Sequential redesign of a three-helix minibinder against a bacterial MarR-type domain

The target was an HTH marR-type domain-containing protein from Bacteroidales, and the sequence used may represent only one domain of it. MarR-family proteins are best known as bacterial transcription regulators that bind DNA.

Target sequence: MDNHCIHKVHAIFRAVIEFERALEDTFNMNINELMLLCMLANTESLLAGEIACEMGLTRSNASKVIAALERKGYLKRQTCKHDSRCQRCSITENGRKQMEHINCKSFPTPPDLAAIIAQE

The site addressed on the target was mostly helical. One part was formed by Val9, Ile12, Phe13, Val16 and Phe19, with Glu20 beside them. A second part comprised Ile31, Leu34, Met35 and Cys38, and further surface came from the segment around Cys104 and from the C-terminal residues Ile116, Ile117 and Glu120. The site was therefore largely nonpolar, with acidic side chains at Glu20, Glu54 and Glu120.

The binder was a minibinder of 81 residues, whose first two helices supplied most of the interface.

Starting binder sequence: SKEEFQKELLDLLKRLLRLLKFFSEQNDIEGFFRILRLIRLVLRALANSDGSSEEKKEVIKKVRKFLRKVKKKEDKEEEKD

All structures were computed, and every verdict on binding came from a predicted interface score, not from an experiment. In each round, one or two changes were made to the best design so far, here called the template, which was replaced only when the prediction improved.

1. If p.Leu43Ala was made, the binder was predicted to bind the target about equally well, and the template was retained. Binder Leu43, in helix 2, had packed against target Ile12, Phe13 and Val16, whereas Ala43 reached only Phe13. Elsewhere, binder Leu13 gained contact with Ile12, and binder Arg40 and Arg44 gained contact with Phe13. These new contacts may have compensated for the smaller side chain.

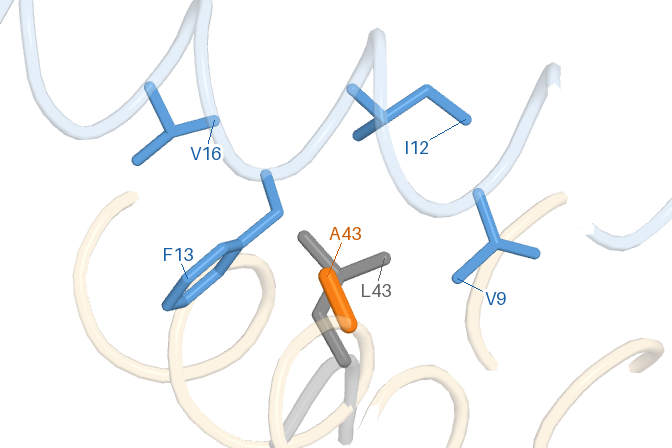
Close-up of p.Leu43Ala, with the old binder side chain in gray, the new one in orange, and target residues Val9, Ile12, Phe13 and Val16 in blue. The close-ups each come from a single predicted structure, whose polar contacts are dashed; the text goes by what most predictions agree on, which may be fewer bonds.

2. For this binder, p.Leu17Tyr was predicted to hinder binding, and the template again stood. Leu17, in helix 1 of the binder, had made no steady contact with the target, while Tyr17 packed against target Leu113. A contact was thus gained although the prediction worsened, and the contacts alone did not explain the result.

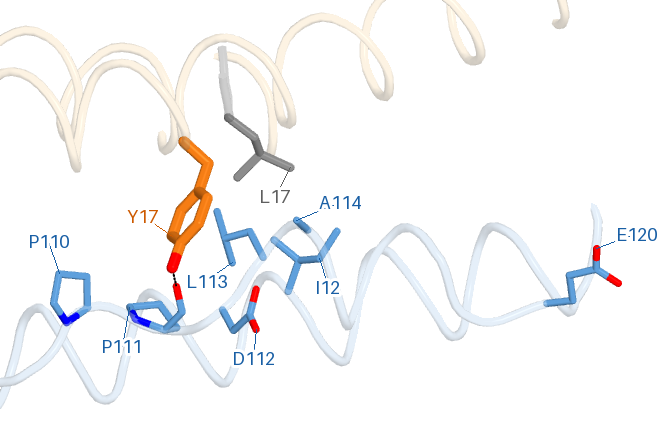
Close-up of p.Leu17Tyr, with target residues including Leu113, Asp112 and Glu120.

3. The predicted outcome of p.Leu36Ile + p.Ala47Ile for engagement of the target was an improvement, and the pair was carried forward as the new template. Both positions lay in helix 2 of the binder. Leu36 had packed on target Phe19 and Glu20; Ile36 kept Phe19 and met Ile31 instead of Glu20. Ala47 had touched only Phe13, whereas Ile47 also reached Val9 and His10. The larger nonpolar side chain at position 47 probably suited this patch, but the two changes were not separated.

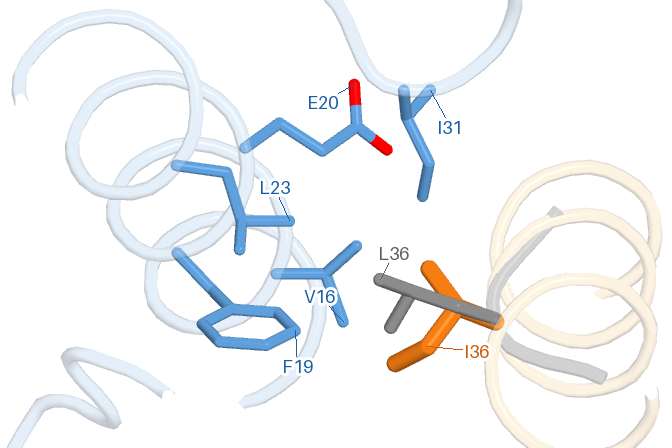
Close-up of p.Leu36Ile, with target residues Val16, Phe19, Glu20, Leu23 and Ile31.

4. Compared with the template, p.Leu20Met + p.Arg34Val was predicted to reduce affinity for the target greatly, and it was not kept. In helix 1, Leu20 had packed on target Ile117, and Met20 held no steady contact. In helix 2, the Arg34 side chain had packed on target Met35 and hydrogen-bonded to the backbone of Glu54; Val34 retained only Met35. Binder Leu17 also lost Ile116 and Glu120. Valine has no polar side-chain group with which to replace the hydrogen bond, which may have contributed, though the share of each change remained unknown.

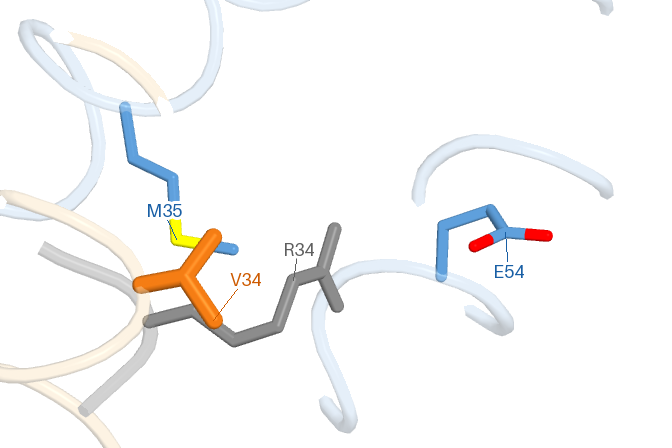
Close-up of p.Arg34Val, with target residues Met35 and Glu54.

5. If p.Leu17Lys + p.Lys21Phe was made, the binder was predicted to bind the target about equally well, so the template was unchanged. Both residues sat in helix 1. Leu17 had packed on target Ile116 and Glu120, and Lys17 kept Ile116. Lys21 had packed on target Ile117, as did Phe21. The largely preserved contacts were consistent with the neutral prediction.

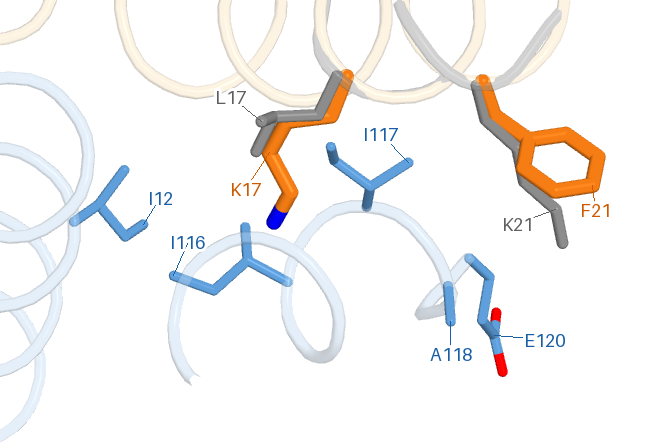
Close-up of p.Leu17Lys + p.Lys21Phe, with target residues Ile12, Ile116, Ile117, Ala118 and Glu120.

6. For this binder, p.Ile47Pro was predicted to hinder binding severely, and the template was kept. Ile47 had packed on target Val9, His10 and Phe13; Pro47 held none of them steadily. The predicted pose shifted, and more distant contacts disappeared, including the hydrogen bond from binder Asn27 to the backbone of target Cys104. Proline fits poorly within a helix, which may have been the cause.

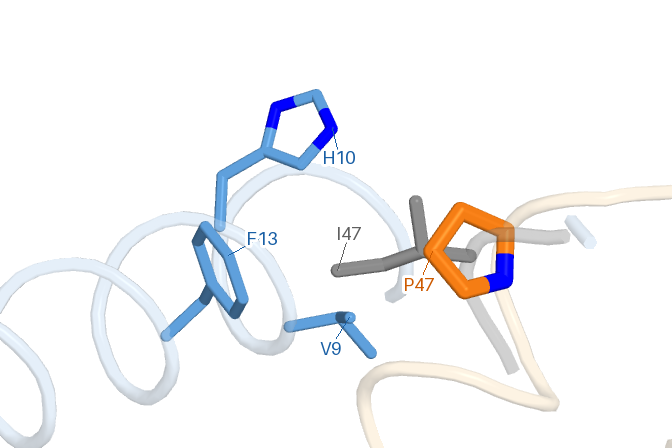
Close-up of p.Ile47Pro, with target residues Val9, His10 and Phe13.

7. The predicted outcome of p.Lys14Phe + p.Leu43Asn for engagement of the target was a loss, and the pair was set aside. Lys14, in helix 1, had made only marginal contact with target Glu120, whereas Phe14 packed on both Ile12 and Glu120. In helix 2, Leu43 had covered target Val9, Ile12 and Phe13, and Asn43 kept Phe13 alone. Ala43 had also kept only Phe13 without a predicted penalty, so the polarity of asparagine on this nonpolar patch may have mattered more than the lost contacts. An effect of Phe14 could not be excluded.

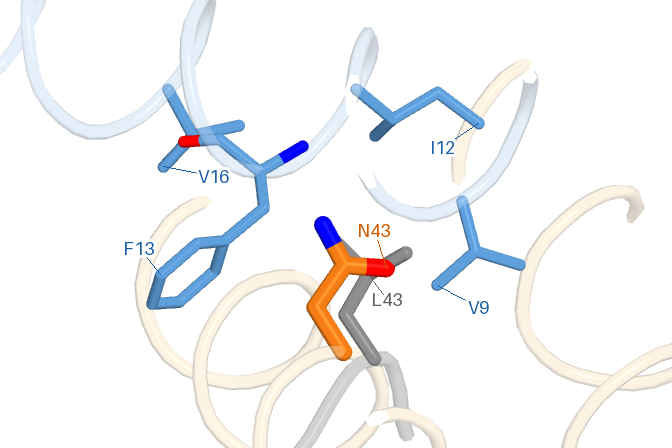
Close-up of p.Leu43Asn, with target residues Val9, Ile12, Phe13 and Val16.

8. Compared with the template, p.Leu17Tyr + p.Leu20Arg was predicted to reduce affinity for the target greatly, and the template stood. Along helix 1, Leu17 had packed on target Ile116 and Glu120, but Tyr17 packed on Asp112. Leu20 had packed on target Ile117, while Arg20 turned to Thr109 and Pro110. Binder Leu10, Lys21 and Leu46 also lost contacts, with target Cys5, Ile117 and Val9 respectively. Loss of the nonpolar contact between Leu20 and Ile117, also seen with Met20, may have contributed, but both rounds carried a second change.

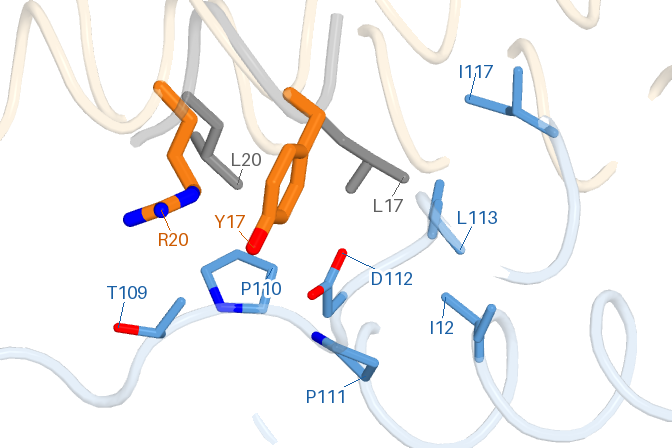
Close-up of p.Leu17Tyr + p.Leu20Arg, with target residues including Thr109, Pro110, Asp112 and Ile117.

9. If p.Arg18Ser + p.Ile47Leu was made, the binder was predicted to bind the target about equally well, and the template was retained. Arg18, in helix 1, had packed on target Glu120 and formed a salt bridge with it; Ser18 was left with only marginal contact. Leu47 preserved the contacts of Ile47 with target Val9, His10 and Phe13. The two side chains at position 47 are similar in size and polarity, consistent with a neutral exchange there.

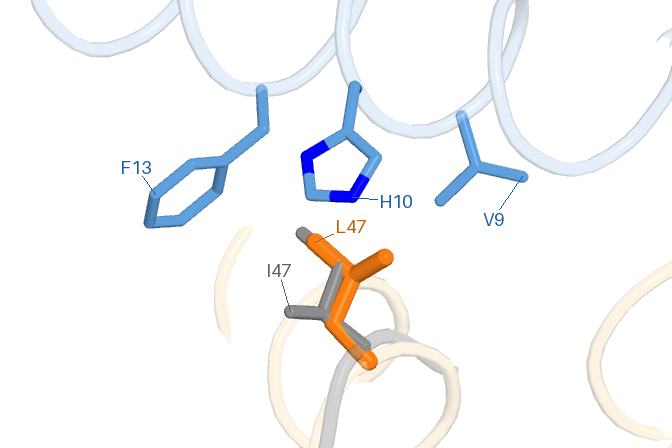
Close-up of p.Ile47Leu, with target residues Val9, His10 and Phe13.

10. For this binder, p.Ile29Pro was predicted to help binding, and it was carried forward into the template. Position 29 lay at the start of binder helix 2. Ile29 had packed on target Cys38, Ile102 and Asn103; Pro29 kept the first two and exchanged Asn103 for Cys104. Proline is generally tolerated in the first turn of a helix, so the nonpolar contact could plausibly be kept without disturbing the fold.

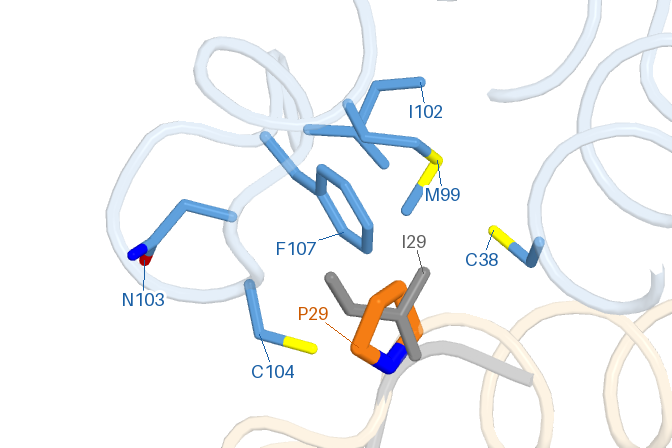
Close-up of p.Ile29Pro, with target residues including Cys38, Ile102, Asn103 and Cys104.

11. The predicted outcome of p.Ile36Glu for engagement of the target was a large loss, and the template was unchanged. Ile36 had packed on target Phe19 and Ile31. With Glu36, the complex could not be modelled with confidence, so no new contacts could be compared. A negative charge in this nonpolar part of the interface was probably unfavorable.

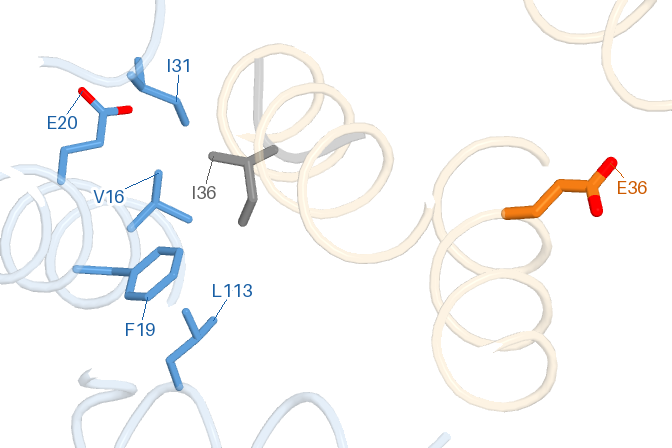
Close-up of p.Ile36Glu, with the variant laid onto the earlier design's pose, near target residues Val16, Phe19, Glu20, Ile31 and Leu113.

12. Compared with the template, p.Arg34Lys + p.Arg40Asn was predicted to reduce affinity for the target, and it was not adopted. Both residues sat in helix 2. Lys34 kept contact with target Met35 but lost the side-chain hydrogen bond to the backbone of Glu54. Arg40 had packed on target Ile17 and Glu20 and formed a salt bridge with Glu20; Asn40 retained only a hydrogen bond to Glu20. Neutral asparagine could not preserve the charge pairing, a plausible but unisolated cause.

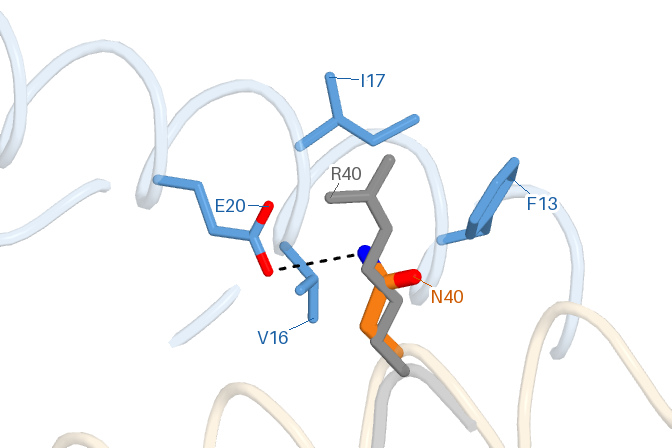
Close-up of p.Arg40Asn, with target residues Phe13, Val16, Ile17 and Glu20.

13. If p.Arg37Lys + p.Arg40Lys was made, the binder was predicted to bind the target better, and the pair became part of the template. In helix 2, Lys37 retained every contact of Arg37: packing on target Ile31 and Met35, and hydrogen bonds to Asn32 and the backbone of Met55. Lys40 kept the salt bridge with target Glu20 and the packing on Ile17 and Glu20, and added Phe13 and Val16. The extra nonpolar contact at position 40 may explain the gain, although the changes were only tested together.

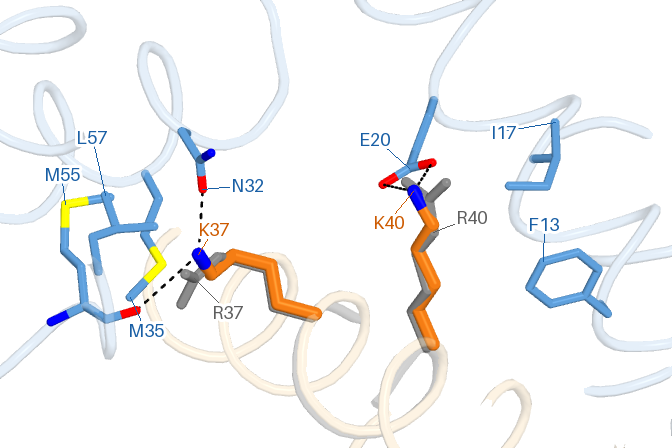
Close-up of p.Arg37Lys + p.Arg40Lys, with target residues including Phe13, Ile17, Glu20, Asn32 and Met35.

14. For this binder, p.Ser24Lys + p.Arg34Lys was predicted to be nearly binding-neutral, and the template stood. Ser24, near the end of helix 1, had made slight contact with target Cys104. Lys24 packed there and hydrogen-bonded to the backbone of Cys104, Lys105 and Phe107. Lys34 kept both the Met35 contact and the hydrogen bond to the backbone of Glu54. However, binder Gln6 lost its contacts with target Met1, and Leu17 lost Ile116, which may have offset the gains.

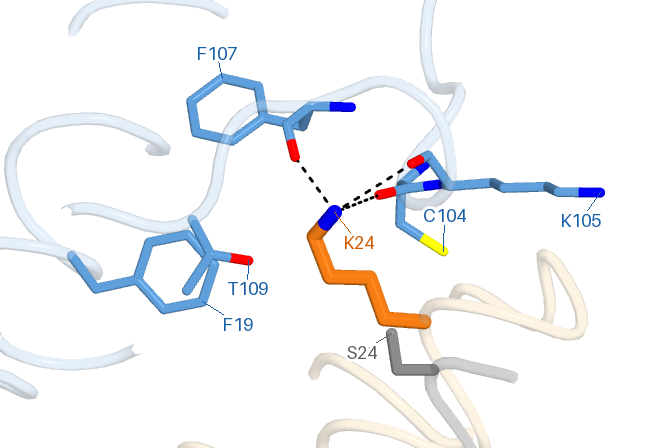
Close-up of p.Ser24Lys, with target residues Phe19, Cys104, Lys105, Phe107 and Thr109.

15. The predicted outcome of p.Lys69Arg for engagement of the target was essentially no change, and the template was kept. Lys69, in helix 3 of the binder, had formed a salt bridge with target Glu54, and Arg69 formed the same one. The shared positive charge probably accounted for the similar prediction.

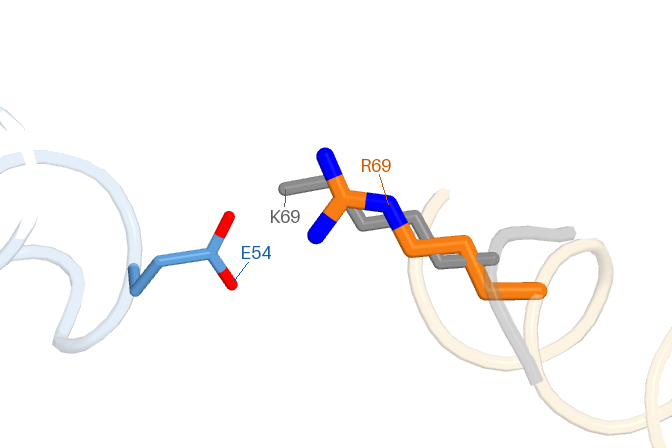
Close-up of p.Lys69Arg, with target residue Glu54.

16. Compared with the template, p.Ser24Lys + p.Phe33Leu was predicted to reduce affinity for the target greatly, and it was rejected. Phe33, in helix 2, had packed on target Leu23, Ile31, Leu34, Met35, Cys38, Ile102 and Phe107. In the variant the binder adopted a different pose, and neither Lys24 nor Leu33 touched the target steadily. Lys24 had been tolerated alongside Lys34, so the loss of the large aromatic side chain was the likelier cause, though it was not isolated.

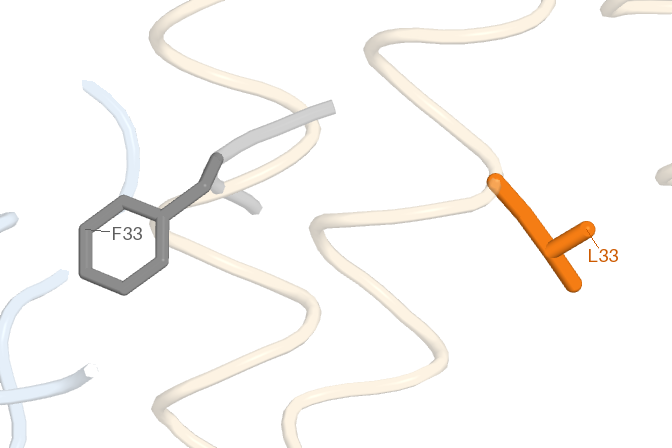
Close-up of p.Phe33Leu, with the old binder laid onto the new pose and no target residue close enough to be drawn.

The best design was therefore the template established in round 13, which combined p.Ile29Pro, p.Leu36Ile, p.Arg37Lys, p.Arg40Lys and p.Ala47Ile. It was predicted to bind far better than the starting binder.

Final binder sequence: SKEEFQKELLDLLKRLLRLLKFFSEQNDPEGFFRIIKLIKLVLRALINSDGSSEEKKEVIKKVRKFLRKVKKKEDKEEEKD

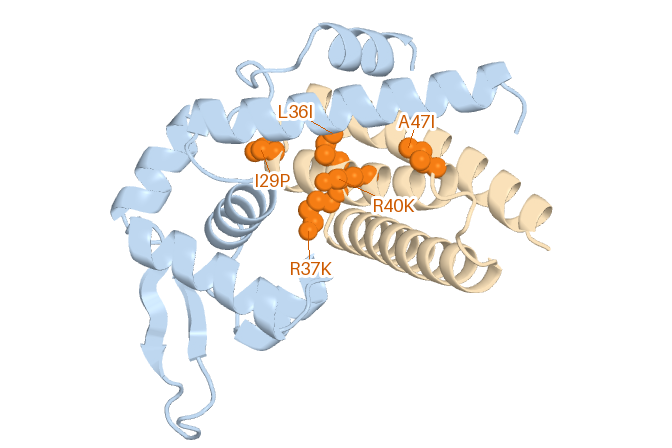
The whole final complex, with the target in pale blue, the binder in pale orange, and the side chains that differ from the start shown as orange spheres.

Taken together, the predictions favored a binder whose second helix carried a nonpolar face edged with positive charge. Phe33 was the most extensively buried contact, and a large aromatic side chain appeared to be needed there. Position 36 called for an aliphatic side chain against target Phe19, and an acidic one was to be avoided. Position 47 suited isoleucine or leucine against Val9, His10 and Phe13, but not proline, which was favored only at position 29, where the helix began. Position 43 accepted leucine or, in the starting design, alanine; asparagine appeared only in an unfavorable pair.

Around this face, basic side chains suited the acidic residues of the target. Position 40 favored lysine or arginine facing Glu20, and position 69 accepted either facing Glu54. Lysine at position 37 preserved the polar contacts of arginine. At position 34, arginine remained the safest choice: lysine had mixed results in pairs, and valine occurred only in a poor one. The salt bridge of Arg18 with Glu120 seemed dispensable, since its loss was tolerated alongside Leu47.

On helix 1, the predictions favored keeping Leu20 against Ile117, as both replacements belonged to strongly unfavorable pairs. Tyrosine at position 17 was best avoided, whereas lysine was tolerated there together with Phe21. Added contacts were not a reliable guide by themselves: Tyr17 and Lys24 both gained them without a predicted benefit.